The target is flavohemoprotein from Gammaproteobacteria.

Target sequence: MLDAQTIATVKATIPLLVETGPKLTAHFYDRMFTHNPELKEIFNMSNQRNGDQREALFNAIAAYASNIENLPALLPAVEKIAQKHTSFQIKPEQYNIVGTHLLATLDEMFNPGQEVLDAWGKAYGVLANVFIHREAEIL

Starting antibody Fv, numbered sequentially along each chain: VH: QVQLVQSGAEVKKPGSSVKVSCKASGYTFTNGSIHWVRQAPGQGLEWIGVINIKFDITAYNQKFKGRATITADKSTSTAYMELSSLRSEDTAVYYCARAQRPEDTPASIIGVWGQGTLVTVSS VL: QIQLTQSPSSLSASVGDRVTITCSASSSISNYYWYQQKPGKAPKAWIYKASNLQSGVPSRFSGSGSGTDYTLTISSLQPEDFATYYCQQDFLLLATFGGGTKVEIK

Predicted structure:
């Protein structure tokens, strides 16, 4: 569970992230696919089935951050995403790759300082663990 | 060598606008952010805003929102700050300054400053 | 936006004195920096991330603090330390400078 300071810190970043929107999303995916070309194929396959999955993933992270203390309200979206991830054989280590590039994107675009990056790291870690555990149950 | 060279001093009337330029050289212009800071005679430093050149993201001191516009031209490696609806209290030296992260730290440092541009607003 | 209260606004001290300047913020979620400015010149980055000296800054300078309260200390004031010192914080691209402390050498 996230402490109150971590929640407050993450929530303080949300207005800027939302205002930045498409620029943030574009940089995140460009960075991730440049460093991890193998993920590009997985996302391309998902896009063929479900359209614009790149936007959906980042929008889900932003929605989580906006409702960070109320994870149960996000469980229906988590289930939908987890079902897709198991169908593409997404592995737990790929969540670390996503987290790495999320934090690097925030750092490069906003230079928010280590306290903010640590808070986002903790928040992302909680979300990633929920997906990893749910996906292990499906398999 | 990293340099920021600003446009020359200006004298303006109240109600007009001023646009100060800041030409960067000696580094990749998109690598870092450009801040704008002013200093009225005998007063302290006042932050106006910043542009992250690579991503074209701006942020402003709330005091200047609606009056200040910060832009950049990547093709000429030049940043601009325009201040509208000028008043006598806007008389100041206006600095542009580059912030760059040291390679091994998450913190940004405003380490290279332009020479300053005196803007005088008088009727 | 974070408010920075810097104290004192000015001080006068003798060569060799220990000088302490304080900076208090309205919030603890920030990075903290110090700048030195001499008359007629642009500011120079002096201390970053509260306590790390910029290259070329004499070891008689130190920075410390945590949370909302930060200090700059000159352990033995020298004639070349005559300047105005500013604290600065940032958060998500937004920056704020303190009001400055003018240090005069007797």
């Amino acid at each position: 569970m996230l402490d109150a300071q971590t929640i407050a810190t993450v929530k303080a970043t949300i207005p800027l992230l939302v205002e930045t929107g498409p620029k943030l999303t574009a940089h995140f995916y460009d960075r991730m696919f440049t460093h991890n070309p193998e993920l590009k194929e997985i996302f391309n396959m998902s896009n063929q089935r479900n359209g614009d999955q790149r936007e959906a993933l980042f929008n889900a992270i932003a929605a989580y951050a906006s409702n960070i203390e109320n994870l149960p309200a996000l469980l229906p979206a988590v289930e939908k995403i987890a079902q897709k991830h198991t169908s593409f054989q997404i592995k737990p280590e790929q969540y670390n790759i996503v987290g790495t590039h999320l934090l690097a994107t925030l750092d490069e675009m906003f230079n928010p300082g280590q306290e903010v990056l640590d808070a986002w790291g903790k928040a992302y870690g909680v979300l990633a663990n929920v997906f990893i555990h749910r996906e292990a149950e499906i398999l | 060598q990293v340099q920021l060279v600003q446009s020359g001093a200006e004298v303006k009337k109240p109600g007009s606008s001023v646009k100060v330029s800041c030409k960067a050289s000696g580094y990749t212009f998109t690598n870092g952010s450009i801040h704008w800071v002013r200093q009225a005679p005998g007063q302290g430093l006042e932050w106006i805003g910043v542009i992250n050149i690579k991503f074209d993201i701006t942020a402003y001191n709330q005091k200047f929102k609606g009056r200040a516009t910060i832009t950049a031209d990547k093709s000429t490696s030049t940043a601009y700050m325009e201040l509208s609806s000028l008043r006598s209290e806007d008389t100041a030296v206006y600095y542009c300054a580059r912030a760059q992260r040291p390679e091994d730290t998450p913190a940004s440092i405003i380490g290279v400053w332009g020479q300053g541009t005196l803007v005088t607003v008088s009727s | 936006q974070i408010q920075l209260t810097q104290s004192p606004s000015s001080l006068s001290a003798s060569v060799g004195d220990r000088v302490t300047i304080t900076c208090s913020a309205s919030s603890s979620i920030s990075n903290y920096y110090w700048y030195q400015q001499k008359p007629g010149k642009a500011p120079k980055a002096w201390i970053y991330k509260a306590s790390n000296l910029q290259s070329g800054v004499p070891s008689r300078f130190s920075g410390s603090g945590s949370g909302t309260d930060y200090t700059l200390t000159i352990s033995s004031l020298q004639p070349e330390d005559f300047a105005t010192y500013y604290c600065q914080q940032d958060f998500l691209l937004l920056a704020t400078f303190g009001g400055g402390t003018k240090v005069e050498i007797k």

All structures and binding changes here are computational predictions, not measurements.

Trial 1 makes light-chain F91S and L92K, and predicted binding is sharply reduced. In the starting design, Phe91 rests against target Ala12 and Val116, and Leu92 against target Thr13 and Pro112. The variant cannot be placed reliably, probably because a small hydroxyl and a charge are poor cover for this largely nonpolar patch.

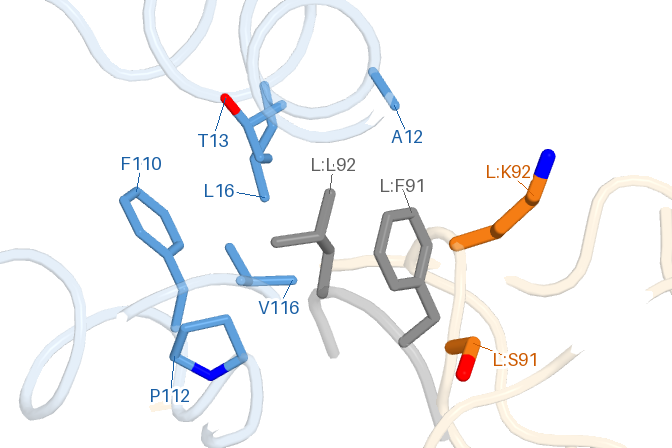
Light-chain F91S and L92K overlaid on the earlier pose, with old side chains gray, new ones orange, and target residues including Ala12, Thr13 and Pro112 blue. Throughout, dashed lines are the polar contacts of just the one model drawn; the discussion ignores those that don't recur across predictions.

Trial 2 pairs heavy-chain F55S with S108T, to a strongly negative predicted effect. Phe55 lies against target His27, Glu108 and Met109, whereas Ser108 only grazes target Asn111. Losing the ring is the likelier cause, though the new contacts are uncertain.

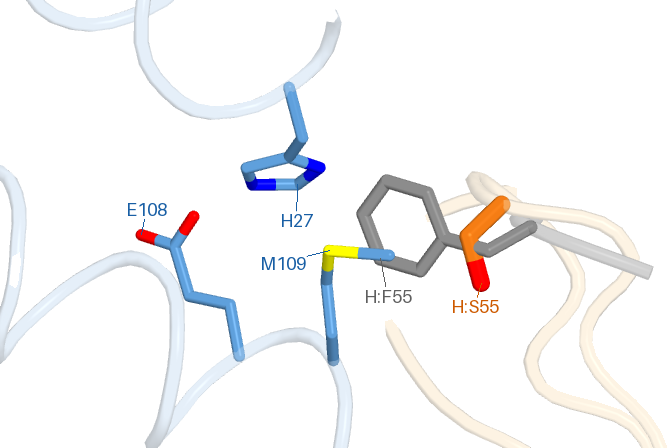
Heavy-chain F55S beside target His27, Glu108 and Met109.

In trial 3, light-chain F91H and L92Y greatly reduce predicted binding. No dependable binding mode emerges. Both mutations add polarity to the patch around target Ala12 and Thr13, and tyrosine adds bulk, so simply offering rings there appears insufficient.

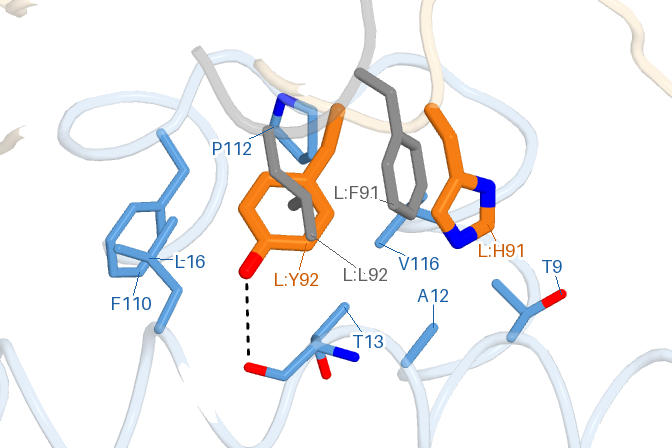
Light-chain F91H and L92Y near target Ala12, Thr13, Pro112 and Val116.

Trial 4 combines heavy-chain D56E with light-chain L92V, leaving predicted binding essentially unchanged. Asp56 makes a salt bridge and a backbone hydrogen bond to target Lys23, which the longer glutamate only brushes. Valine trades leucine's contacts for target Leu16 and Phe110. Unless the effects cancel, this suggests that the salt bridge is dispensable and a smaller aliphatic residue is acceptable at 92. The starting design remains the incumbent.

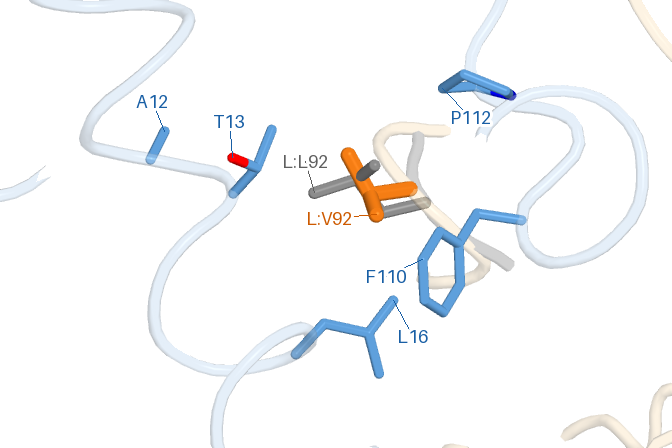
Light-chain L92V among target Thr13, Leu16, Phe110 and Pro112.

With heavy-chain S108Y and light-chain L93P in trial 5, the predicted effect is strongly negative. Leu93 contacts target Phe110 in the incumbent, but the variant has no trustworthy placement. Tyrosine may crowd the target loop at Asn111, or proline may distort CDR-L3.

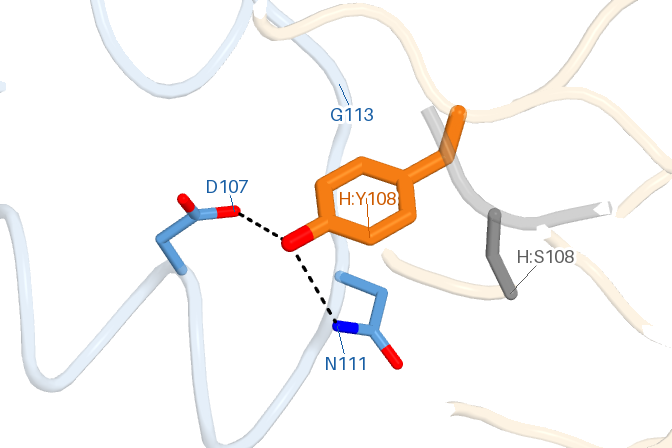
Heavy-chain S108Y near target Asp107, Asn111 and Gly113.

Trial 6 introduces heavy-chain F55Y and D56K, and predicted binding is much reduced. The new geometry is unresolved. Reversing the charge beside target Lys23 could turn attraction into repulsion, so the extra hydroxyl at 55 cannot be judged separately.

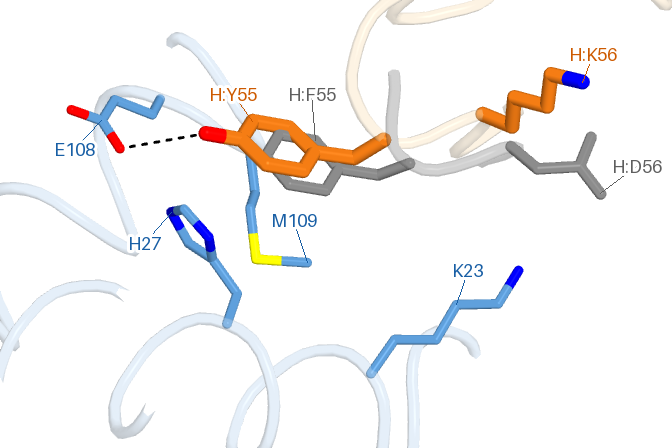
Heavy-chain F55Y and D56K with target Lys23, His27, Glu108 and Met109.

Trial 7 makes light-chain S30Y and L93N, and predicted binding is improved. Ser30 scarcely reaches target Glu115, while tyrosine hydrogen-bonds to target Thr9 and lies against Thr9, Glu115 and Val116. Asn93 keeps only glancing contact with target Met109 and Phe110. Nearby, light-chain Phe91 gains target Thr13 and Leu16, and Leu92 gains target Leu17. Tyrosine's longer reach is a plausible explanation, though the change at 93 may also help the loop settle. This variant becomes the incumbent.

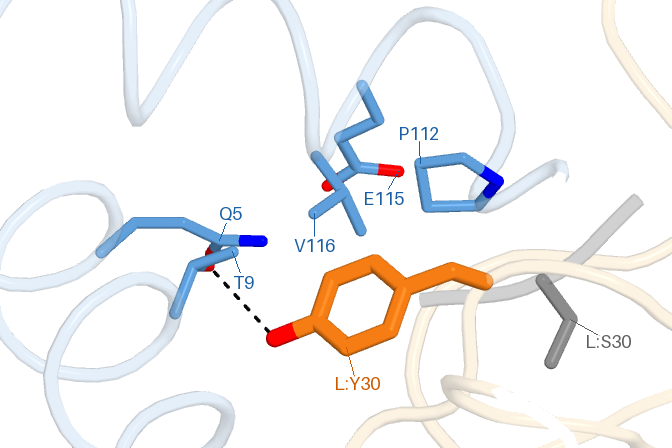
Light-chain S30Y beside target Thr9, Glu115 and Val116.

In trial 8, heavy-chain F55R with light-chain L92Q has a large negative predicted effect. Leu92 now sits against target Thr13, Leu16, Leu17 and Phe110, and Phe55 still covers target Met109. Putting polar groups into both hydrophobic contacts may explain why no convincing complex forms in the model.

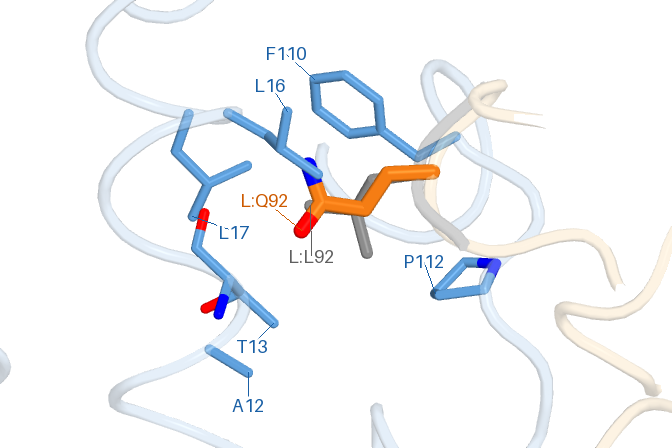
Light-chain L92Q overlaid on the earlier pose, near target Thr13, Leu16, Leu17 and Phe110.

Trial 9, heavy-chain N52L plus R101K, sharply reduces predicted binding. Asn52 hydrogen-bonds to the backbone of target Met109, and Arg101 engages both the charge and the backbone of target Asp107. The variant's contacts are unclear, but leucine's side chain cannot hydrogen-bond, and lysine keeps the charge without arginine's broad array of donors.

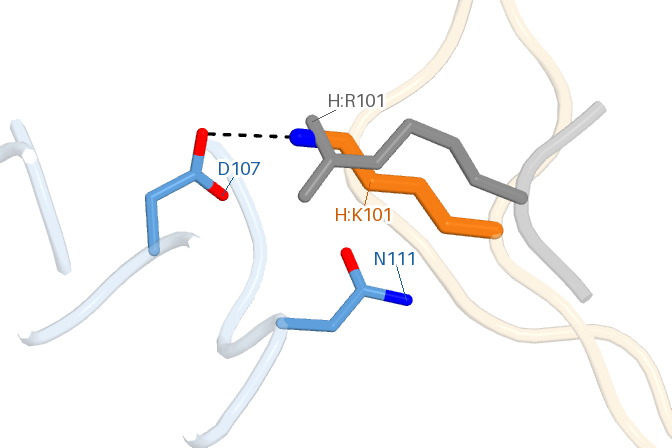
Heavy-chain R101K near target Asp107 and Asn111.

Trial 10 brings heavy-chain P106L and light-chain F91Y, and the predicted effect is strongly negative. Pro106 fits against target Gly113 and Gln114, and Phe91 against target Ala12, Thr13 and Leu16. With no reliable structure to inspect, a reshaped CDR-H3 and a buried hydroxyl are both candidate causes.

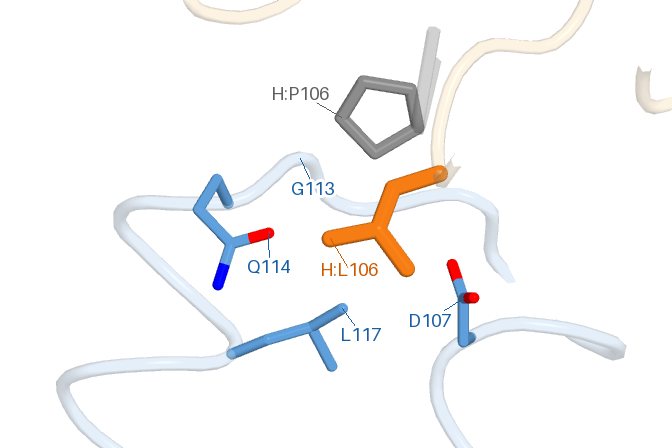
Heavy-chain P106L beside target Gly113, Gln114 and Leu117.

Heavy-chain I57L and light-chain L94P, in trial 11, leave predicted binding greatly reduced. Ile57 contacts target Thr20 and Met109, and Leu94 contacts target Leu16. The model settles on no clear arrangement. Proline could both remove a hydrophobic contact and strain the loop.

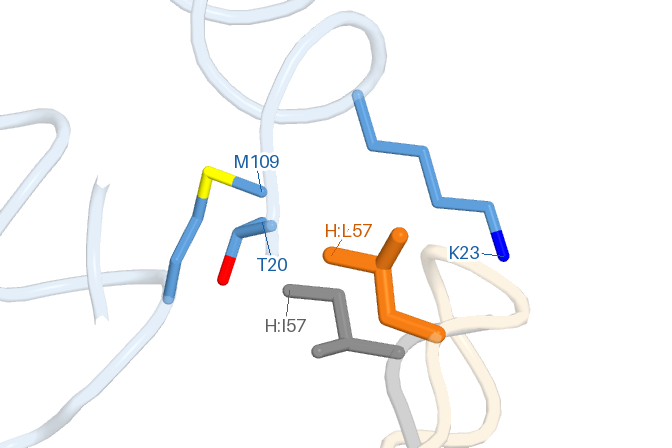
Heavy-chain I57L overlaid on the earlier pose, with target Thr20, Lys23 and Met109.

Trial 12 pairs heavy-chain A107L with light-chain L92S, for a large negative predicted effect. Ala107 just skims target Asn111 and Gly113, where leucine may not fit, and serine would give up most of Leu92's nonpolar surface. The variant's placement is too uncertain to separate these ideas.

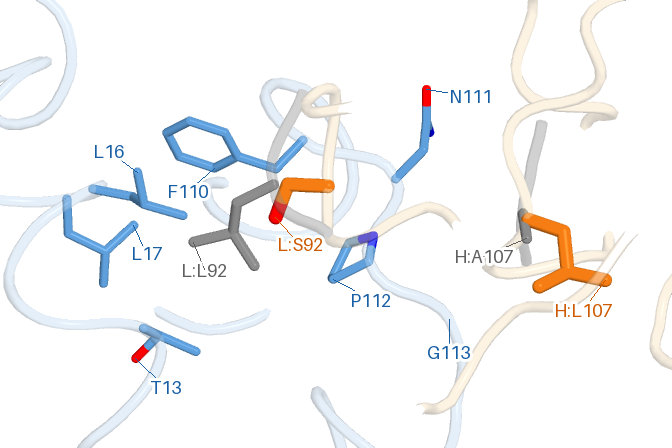
Heavy-chain A107L and light-chain L92S overlaid on the earlier pose, near target Leu16, Phe110, Asn111 and Gly113.

In trial 13, light-chain F91I and L92N reduce predicted binding severely. No credible pose results. Isoleucine stays hydrophobic but lacks the ring's flat face, and asparagine seems a poor partner for target Leu16, Leu17 and Phe110.

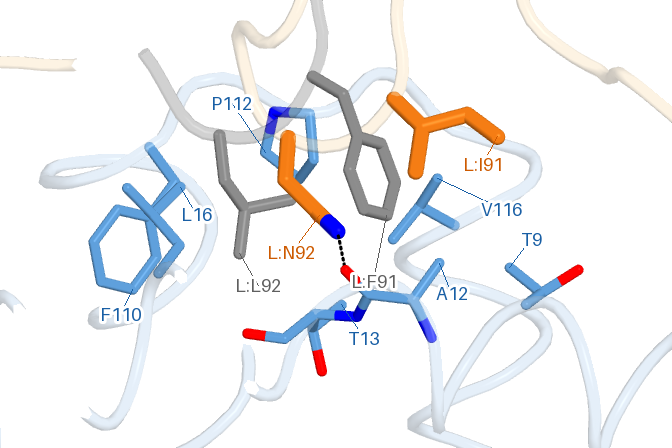
Light-chain F91I and L92N among target Ala12, Thr13, Leu16 and Phe110.

Trial 14 combines heavy-chain I57L with light-chain L94N, and predicted binding is reduced, though less drastically. Leu57 keeps target Met109 but loses Thr20, and Asn94 has no lasting contact. Light-chain Leu92 gains target Pro112, but Phe91 loses target Thr13 and Leu16, and heavy-chain Asp56 loses its salt bridge. Leu94 may therefore help hold CDR-L3 against the target helix.

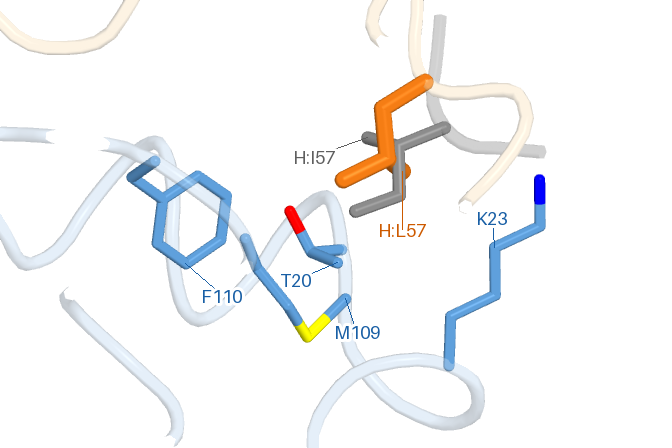
Heavy-chain I57L near target Thr20, Lys23, Met109 and Phe110.

For trial 15, heavy-chain F55P and light-chain L92F, the predicted effect is strongly negative. The new contacts cannot be read with confidence. Proline removes the aromatic ring from target His27 and Met109 and constrains the backbone, while phenylalanine may be too bulky for Leu92's site.

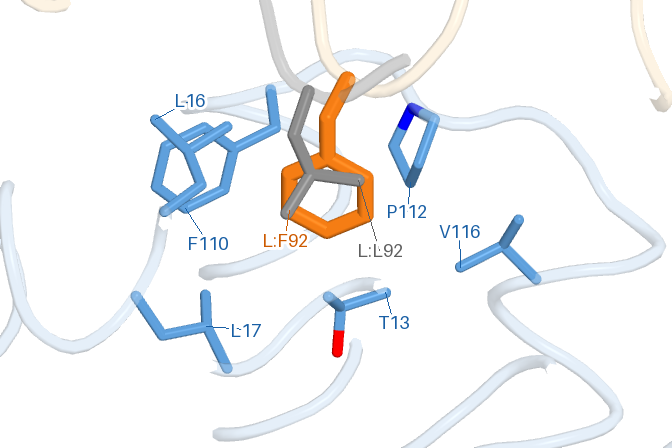
Light-chain L92F beside target Thr13, Leu16, Leu17 and Phe110.

Trial 16 makes heavy-chain F55Q and light-chain N93V, and predicted binding is sharply reduced. The complex is poorly defined. Since Asn93 makes little contact and the position previously held an aliphatic residue, suspicion falls mainly on losing Phe55.

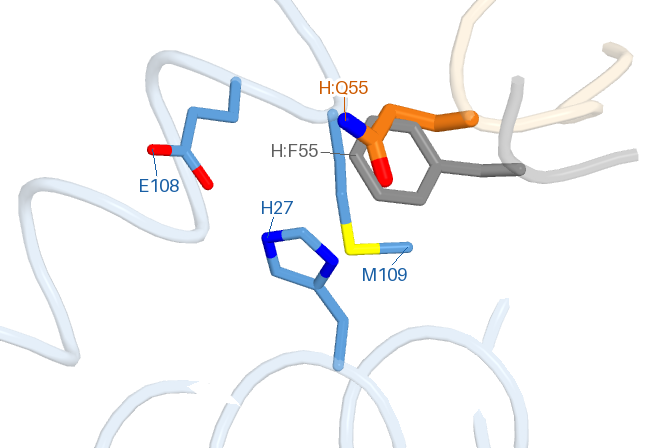
Heavy-chain F55Q with target His27, Glu108 and Met109.

Trial 17 makes heavy-chain N52K and I57L, and the predicted effect is positive. Lys52 replaces asparagine's hydrogen bond to the target Met109 backbone with one to target Asn111, and also lies along Met109. Leu57 contacts only Met109, light-chain Asn93 gains packing against target Phe110, and heavy-chain Asp56 loses its salt bridge. Lysine's long nonpolar stem and polar tip seem to suit this spot, although neither mutation is tested alone. Both are carried forward.

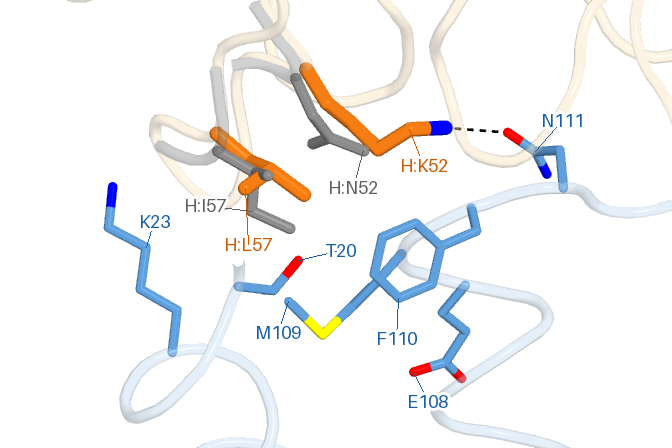
Heavy-chain N52K and I57L near target Thr20, Met109, Phe110 and Asn111.

The best design overall is that of trial 17, carrying light-chain S30Y and L93N with heavy-chain N52K and I57L. Its predicted binding is greatly improved over the start, with moderate confidence in the modelled interface.

Final sequence: VH: QVQLVQSGAEVKKPGSSVKVSCKASGYTFTNGSIHWVRQAPGQGLEWIGVIKIKFDLTAYNQKFKGRATITADKSTSTAYMELSSLRSEDTAVYYCARAQRPEDTPASIIGVWGQGTLVTVSS VL: QIQLTQSPSSLSASVGDRVTITCSASSSIYNYYWYQQKPGKAPKAWIYKASNLQSGVPSRFSGSGSGTDYTLTISSLQPEDFATYYCQQDFLNLATFGGGTKVEIK

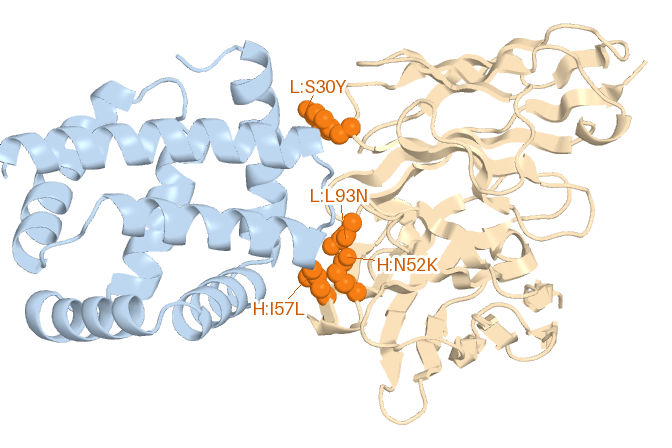
The final complex, with the target pale blue, the binder pale orange and side chains that differ from the start as orange spheres.

The predictions favor hydrophobic cover for target Ala12, Thr13, Leu16, Leu17 and Phe110, supplied by light-chain Phe91, a modest aliphatic residue at 92, and Leu94. They also favor heavy-chain Phe55 against target His27, Glu108 and Met109. Around this core, the preferred designs have long side chains that both pack and hydrogen-bond: light-chain Tyr30 at target Thr9, and heavy-chain Lys52 at target Met109 and Asn111. These come with light-chain Asn93, which finally hydrogen-bonds to the target Met109 backbone, and heavy-chain Leu57.

Heavy-chain Arg101 and Pro106 look worth keeping, whereas the salt bridge to target Lys23 appears expendable. Salt bridges from heavy-chain Lys65 to target Glu19 and from light-chain Lys49 to target Glu115 appear in the final model but are untested. The predictions disfavor replacing either key phenylalanine, polar or aromatic residues at light-chain 92, and new prolines in the contact loops. Because every trial changes two residues, these preferences are firmest where several different pairs agree.